Designing a nanobody against a sulfur carrier protein

The target was a sulfur carrier protein from Actinomycetes: MSGGDQAHGTGRARLRITLNGEPHDADPGTTVRGLVEHVTGHRVGDDGHRPDGGRLGVAVAVDETVVPRSRWSARTLVDGERVDVVTAVQGG

The starting nanobody, numbered sequentially along its chain: QVQLQESGGGLVQAGGSLRLSCAASGSIDDYTIMGWYRQAPGKQREFVAISLGRNTLYAGSVKGRFTISRDNAKNTVYLQMNSLEPEDTAVYYCNVDDGYNEYWGQGTQVTVSA

Here is the predicted structure of the unmutated complex.
């Protein structure tokens, strides 16, 4: 087998996705919920809402298919996926 | 409780255009997700377009033909549909997610004849 280890010398494979048009590396098993937490800096519950009751103006699409809030915690990222995380405060 | 009222549906020939409107009874702001979904007979409801702040997302099947826009002062979201095809025939639903709750309109029928 070729040495096709793509972990870039770390010895552990990472996911390579496109996040908002830019390359992004994530750990295997990362969910859409986890990615939303990363992008927004907010804690996000399993239902896709902030546990503190605050607003969360976020929409997510994976490969041009919307992932609803209720599915964020169950939607595991796959290598090569294109993810758009759209937030309320992102200017043009 | 936010109520949504869609309008602008109808019968149009292929290649034609329609503009859908959805008026919300409550205030909307840049944190409010407004969008359009559609459901053709015998199919599941599918995403069409979303507006959030200054950002938009489109389903691949409608990119370049449909444009979503919003007017927060009027609590209204629009869907401009150009170059319509028979495959666009569906009931179109307005959707609002205010960051706390999600609301759906009753739908407006769009029928595109060959």
């Amino acid at each position: 087998m070729s040495g096709g280890d793509q972990a870039h010398g770390t010895g552990r494979a990472r996911l390579r996705i496109t996040l908002n048009g830019e390359p992004h590396d994530a750990d295997p098993g990362t969910t859409v919920r986890g990615l939303v937490e990363h992008v927004t800096g907010h804690r996000v519950g399993d239902d896709g809402h902030r546990p503190d009751g605050g607003r969360l103006g976020v929409a997510v699409a994976v490969d041009e298919t919307v992932v609803p809030r209720s599915r964020w915690s169950a939607r595991t990222l796959v290598d090569g996926e294109r993810v758009d995380v759209v937030t309320a405060v992102q200017g043009g | 409780q936010v109520q949504l009222q869609e309008s602008g549906g109808g019968l149009v020939q292929a290649g034609g255009s329609l503009r859908l409107s959805c008026a919300a009874s409550g205030s909307i702001d840049d944190y409010t997700i407004m969008g359009w979904y559609r459901q053709a007979p015998g199919k599941q409801r599918e995403f069409v377009a979303i507006s959030l702040g200054r950002n938009t997302l489109y389903a691949g099947s409608v990119k370049g033909r449909f444009t979503i826009s919003r007017d927060n002062a009027k609590n209204t979201v629009y869907l401009q549909m150009n170059s319509l095809e028979p495959e666009d025939t569906a009931v179109y639903y307005c959707n609002v997610d205010d960051g706390y709750n999600e609301y759906w309109g009753q739908g407006t029928q769009v029928t595109v004849s060959a």

All structures and binding effects here were computed, and none were measured experimentally.

Variant 1. The first mutations were D to E at position 29, T to V at 32 and D to L at 98. All three original residues held the target's R55, D29 by a salt bridge and the others by hydrogen bonds. Predicted binding was weaker than for the starting design. E29 kept the bridge, but V32 and L98 only grazed the arginine, so the lost hydrogen bonds probably mattered.

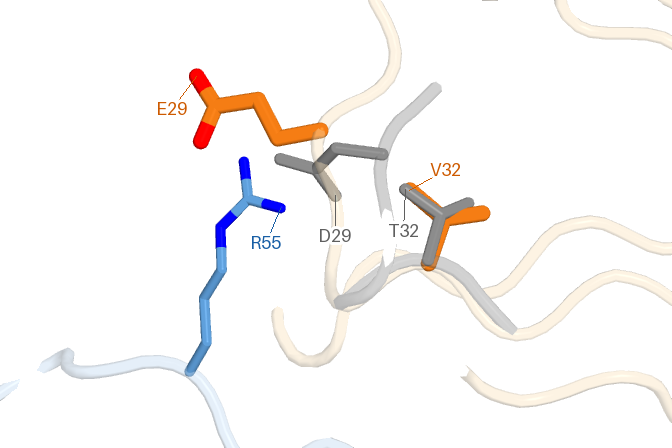
D to E at 29 and T to V at 32 near target R55, with old side chains gray, new ones orange and the target blue. These views use one predicted model apiece and draw its polar contacts as dashes; the description keeps to bonds found in a majority of the models.

Variant 2. Next came I to F at position 33, N to D at 55 and G to Q at 99. I33 had rested on target V58 and A59, N55 had hydrogen-bonded to the backbone of target T87 and Q90, and G99 had skimmed the loop around target R55. Predicted affinity decreased sharply. No reliable binding pose emerged, leaving the cause unclear.

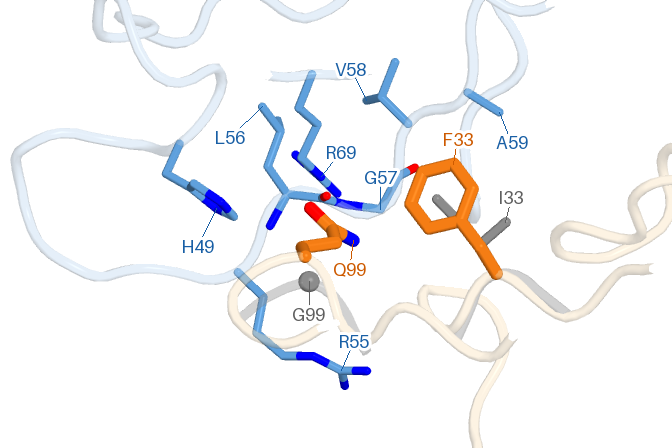
G to Q at 99 and I to F at 33, overlaid on the earlier pose near target R55, V58 and A59.

Variant 3. This variant combined I to R at position 50 with D to N at 97. I50 had lain against target A59 and V66, while D97 formed a salt bridge with target R69. The pair was predicted to be very damaging, and the complex could not be modelled with confidence. Putting a charge on a hydrophobic patch and removing one from a salt bridge could both have contributed.

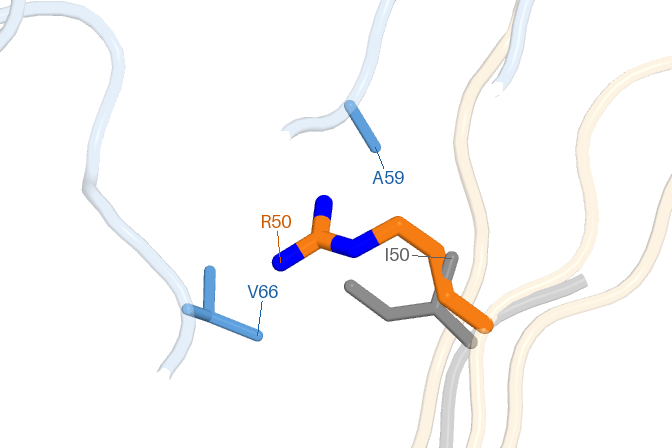
I to R at 50 beside target A59 and V66.

Variant 4. The mutations were I to S at position 50, Y to D at 58 and Y to N at 100. I50 had covered target A59 and V66, Y58 had brushed target E64, and Y100 had leaned on target R55. Predicted binding was much weaker. S50 made no lasting contact, D58 remained marginal and N100 only skimmed the target, suggesting that the smaller polar groups covered too little surface.

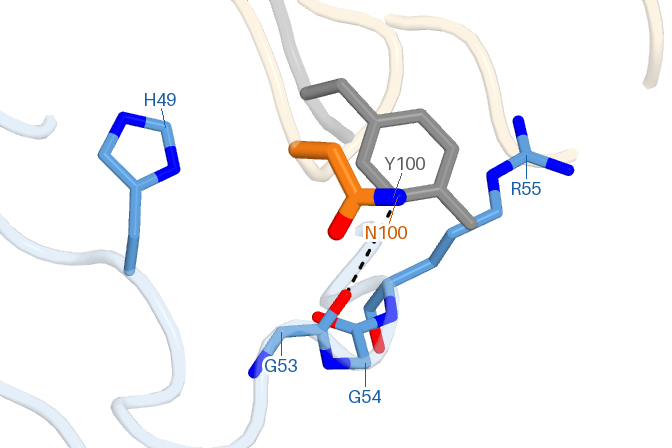
Y to N at 100 near target H49, G53, G54 and R55.

Variant 5. Here I to R at position 50, over target A59 and V66, was paired with R to V at 54, which had hardly reached target G92. This was expected to hurt badly. Again there was no dependable pose, and the shared R50, bulky and charged on a nonpolar surface, was the likeliest cause.

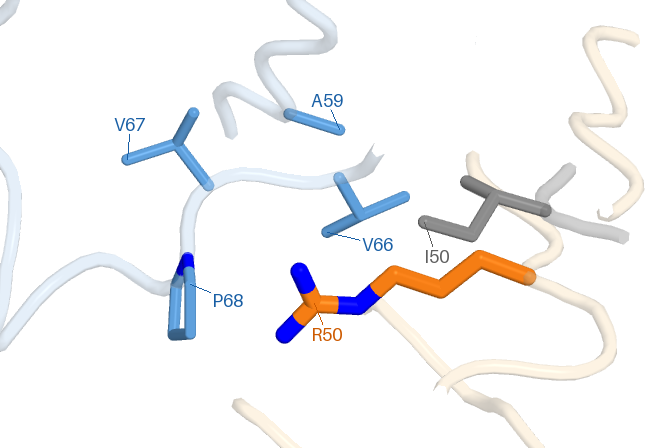
I to R at 50 near target A59, V66, V67 and P68.

Variant 6. The next set was D to Q at position 29, I to W at 33 and L to V at 52. On the target, D29 had paired with R55, I33 had met V58 and A59, and L52 had spanned G57, V58 and V86 through A88. Predicted affinity decreased. Q29 lost the salt bridge, W33 scarcely touched V58, and V52 kept only V86 and A88. The binder's I50 also lost its packing, perhaps because the large tryptophan held the surfaces apart.

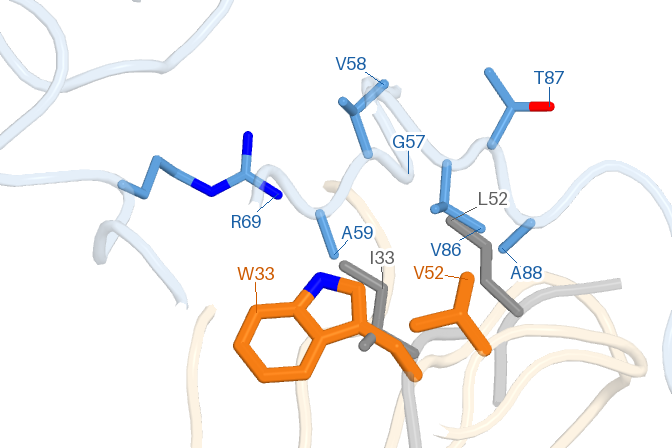
L to V at 52 and I to W at 33 near target V58, A59, V86 and A88.

Variant 7. This variant carried Y to M at position 31 and G to S at 99. Y31 had rested on target R55, A88 and V89, whereas G99 had made only glancing contacts. The pair was predicted to be advantageous and became the current lead. M31 retained R55 and A88, while S99 packed against R55 and hydrogen-bonded with target H49 and the backbone of target L56. Those bonds plausibly helped, although the mutations were not separated.

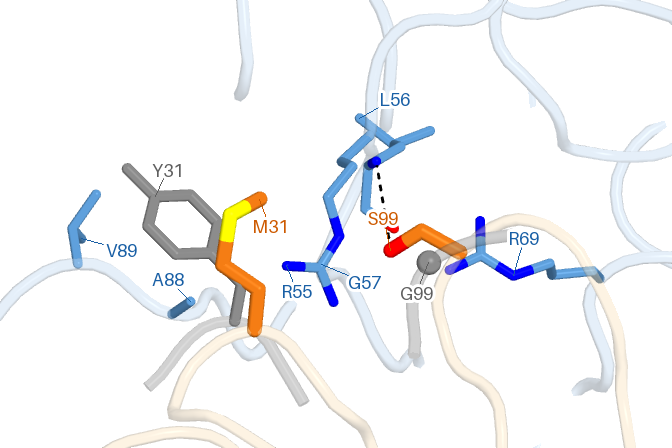
G to S at 99 and Y to M at 31 near target R55, L56 and A88.

Variant 8. The current lead received N to I at position 55 and D to E at 97. N55 had touched target V86 and bonded to the backbone of target T87, and D97 had paired with target R69. Predicted binding was far weaker. I55 kept V86, but its side chain could not hydrogen-bond. E97 barely reached R69 despite having the same charge, suggesting that side-chain length mattered for this bridge.

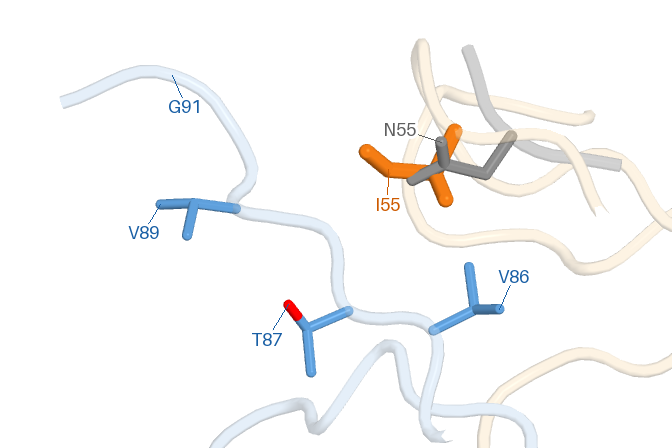
N to I at 55 near target V86 and T87.

Variant 9. Then came D to G at position 29, L to Y at 52 and S to A at 99. D29 had held target R55, L52 had sat between the target's V58 and V86, and S99 had bonded to target H49 and L56. Predicted affinity fell steeply, with no trustworthy pose. Lost polar contacts and crowding by the tyrosine were both possible explanations.

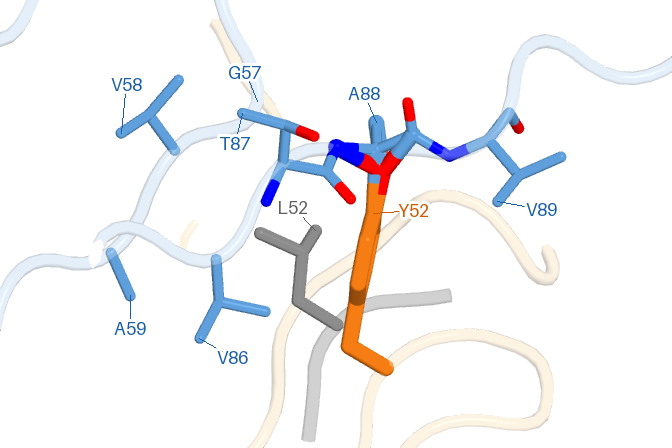
L to Y at 52 near target G57, V58, V86 and A88.

Variant 10. The mutations were L to F at position 52, which had contacted target G57, V58 and V86 through A88, and S to H at 99, which had engaged target H49, R55 and L56. They were predicted to be highly damaging. Yet F52 added target A59, and H99 added a hydrogen bond to target R69. Elsewhere, the binder's L57 and G60 lost target D84 and E64, respectively, so the rings may have shifted the fit, but the contacts did not clearly explain so large a drop.

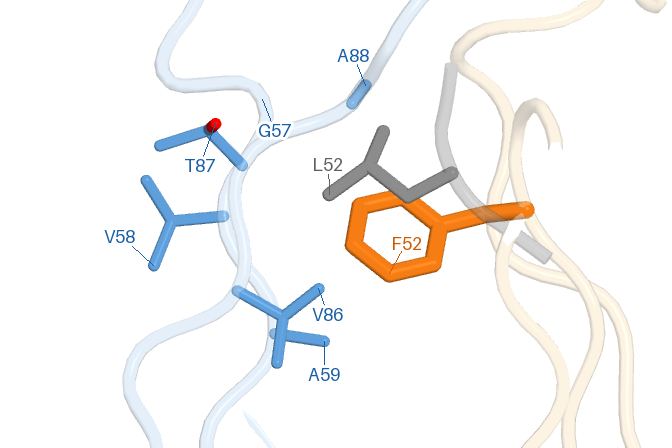
L to F at 52 near target V58, A59, V86 and A88.

Variant 11. This variant combined T to N at position 32, S to N at 99 and Y to W at 100. T32 by then only grazed target R55, while S99 and Y100 packed against it. The set was predicted to be tolerated, with little change, and the current lead stayed. N32 remained peripheral, N99 kept serine's hydrogen bonds and added one to R55, and W100 packed as tyrosine had, apparently preserving much the same interface.

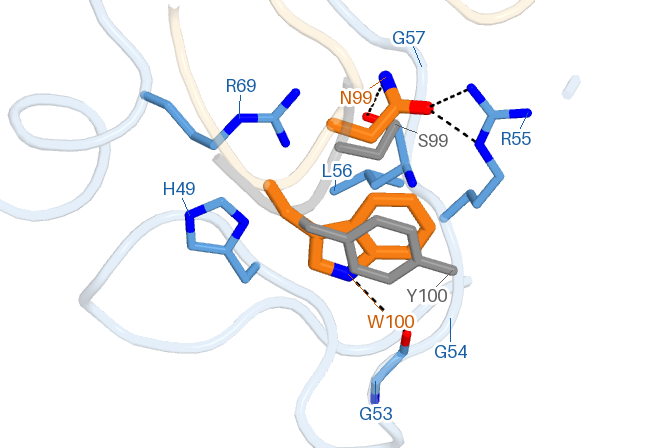
S to N at 99 and Y to W at 100 near target H49, R55 and L56.

Variant 12. Next were R to Y at position 54, which had brushed target Q90, and L to A at 57, which had covered target D84 and V86. These were expected to hurt considerably. Y54 found no stable partner, A57 hardly touched V86, and the binder's S99 lost its bond to target L56. Alanine was probably too short to replace leucine's packing.

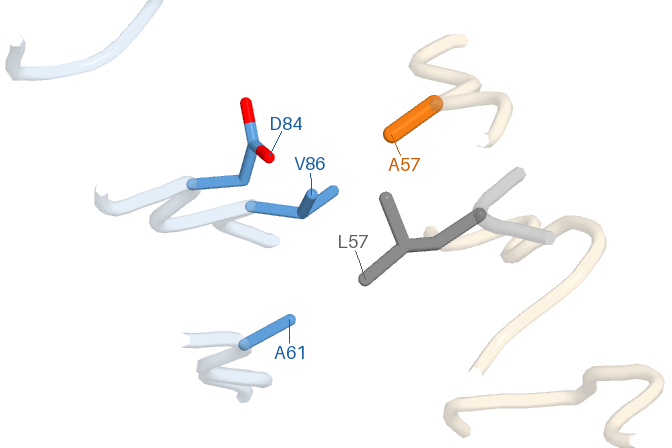
L to A at 57 near target A61, D84 and V86.

Variant 13. This variant paired L to V at position 52 with S to D at 99. L52 had spanned target G57, V58 and V86 through A88, and S99 had bonded to target H49 and L56. Predicted affinity increased, making this the current lead. V52 gave up only V58. D99 kept serine's bonds and added another to the backbone of target G57, plus a salt bridge with target R69. Its charge seemed well placed, though valine may have shared the credit.

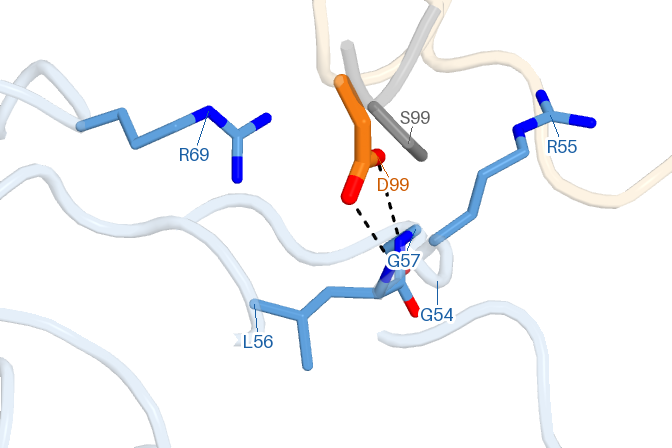
S to D at 99 near target R55, L56, G57 and R69.

Variant 14. The mutations were R to E at position 54, which had barely met target Q90, and D to S at 99, which had bridged to target R69. Predicted binding was weaker. E54 had no steady contact, and S99 lacked both the salt bridge and the bond to target G57, a plausible source of the decline.

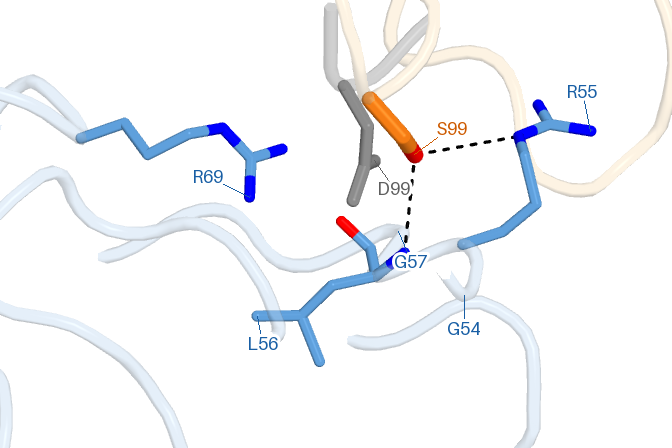
D to S at 99 near target R55, L56, G57 and R69.

Variant 15. R to E at position 54 and D to S at 99 were now joined by I to V at 33. I33 had lain on target G57 and V58, R54 had grazed target Q90, and D99 had paired with target R69. Predicted binding was stronger, and all three mutations entered the current lead. V33 kept isoleucine's partners, E54 stayed clear, S99 gained a hydrogen bond to target R55, and the binder's Y37 reached target V66. Only position 33 differed from variant 14, so valine made the difference, perhaps by letting the surfaces settle closer.

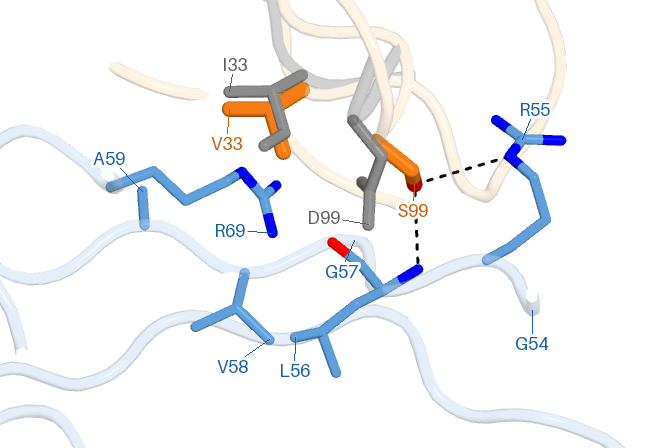
D to S at 99 and I to V at 33 near target R55, G57, V58 and R69.

Variant 16. The mutations were D to A at position 30, L to W at 57 and Y to W at 100. On the target, D30 had brushed A88, L57 had covered D84 and V86, and Y100 had engaged G53 and R55. Predicted affinity decreased greatly. A30 and W100 kept their predecessors' contacts, while W57 also reached target V60 and A61. The contacts did not explain the loss, although W100 had been tolerated in variant 11, making an oversized W57 a suspect.

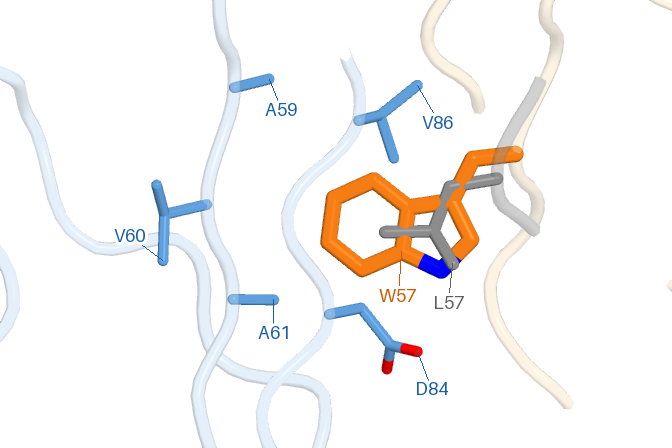
L to W at 57 near target V60, A61, D84 and V86.

The best design was variant 15, predicted to bind far more strongly than the start, with a confidently modelled interface. It carried M31, V33, V52, E54 and S99: QVQLQESGGGLVQAGGSLRLSCAASGSIDDMTVMGWYRQAPGKQREFVAISVGENTLYAGSVKGRFTISRDNAKNTVYLQMNSLEPEDTAVYYCNVDDSYNEYWGQGTQVTVSA

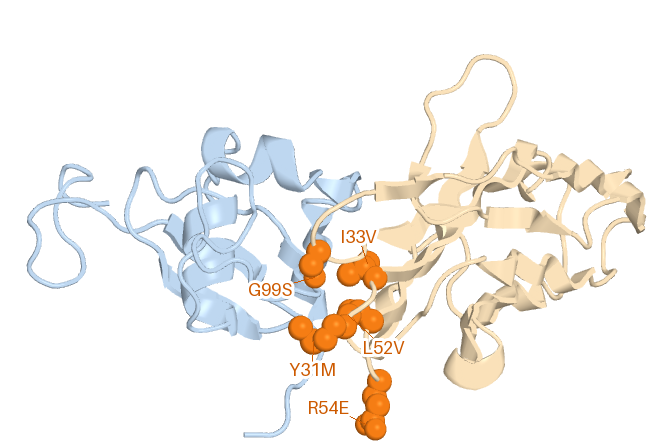
The final complex, with the target pale blue, the binder pale orange and the side chains that differ from the start as orange spheres.

The predictions favored a binder that surrounded the target's R55, with an acidic residue at 29, hydrogen bonds from D98 and S99, and packing from M31 and an aromatic residue at 100. Position 99 suited small polar side chains such as serine, aspartate or asparagine. D97 paired with target R69, and N55 bonded to the backbone of target T87.

Across the target's G57 to A59 and V86 to A88, the predictions favored modest aliphatic side chains: valine at 33 and 52, isoleucine at 50 and leucine at 57. The framework's Y37 and F47 covered target V66. Although most mutations were tested only in groups, the results argued against aromatic rings at 33, 52 or 57, charged or polar residues at 50, alanine at 57, and replacing N55 or D97.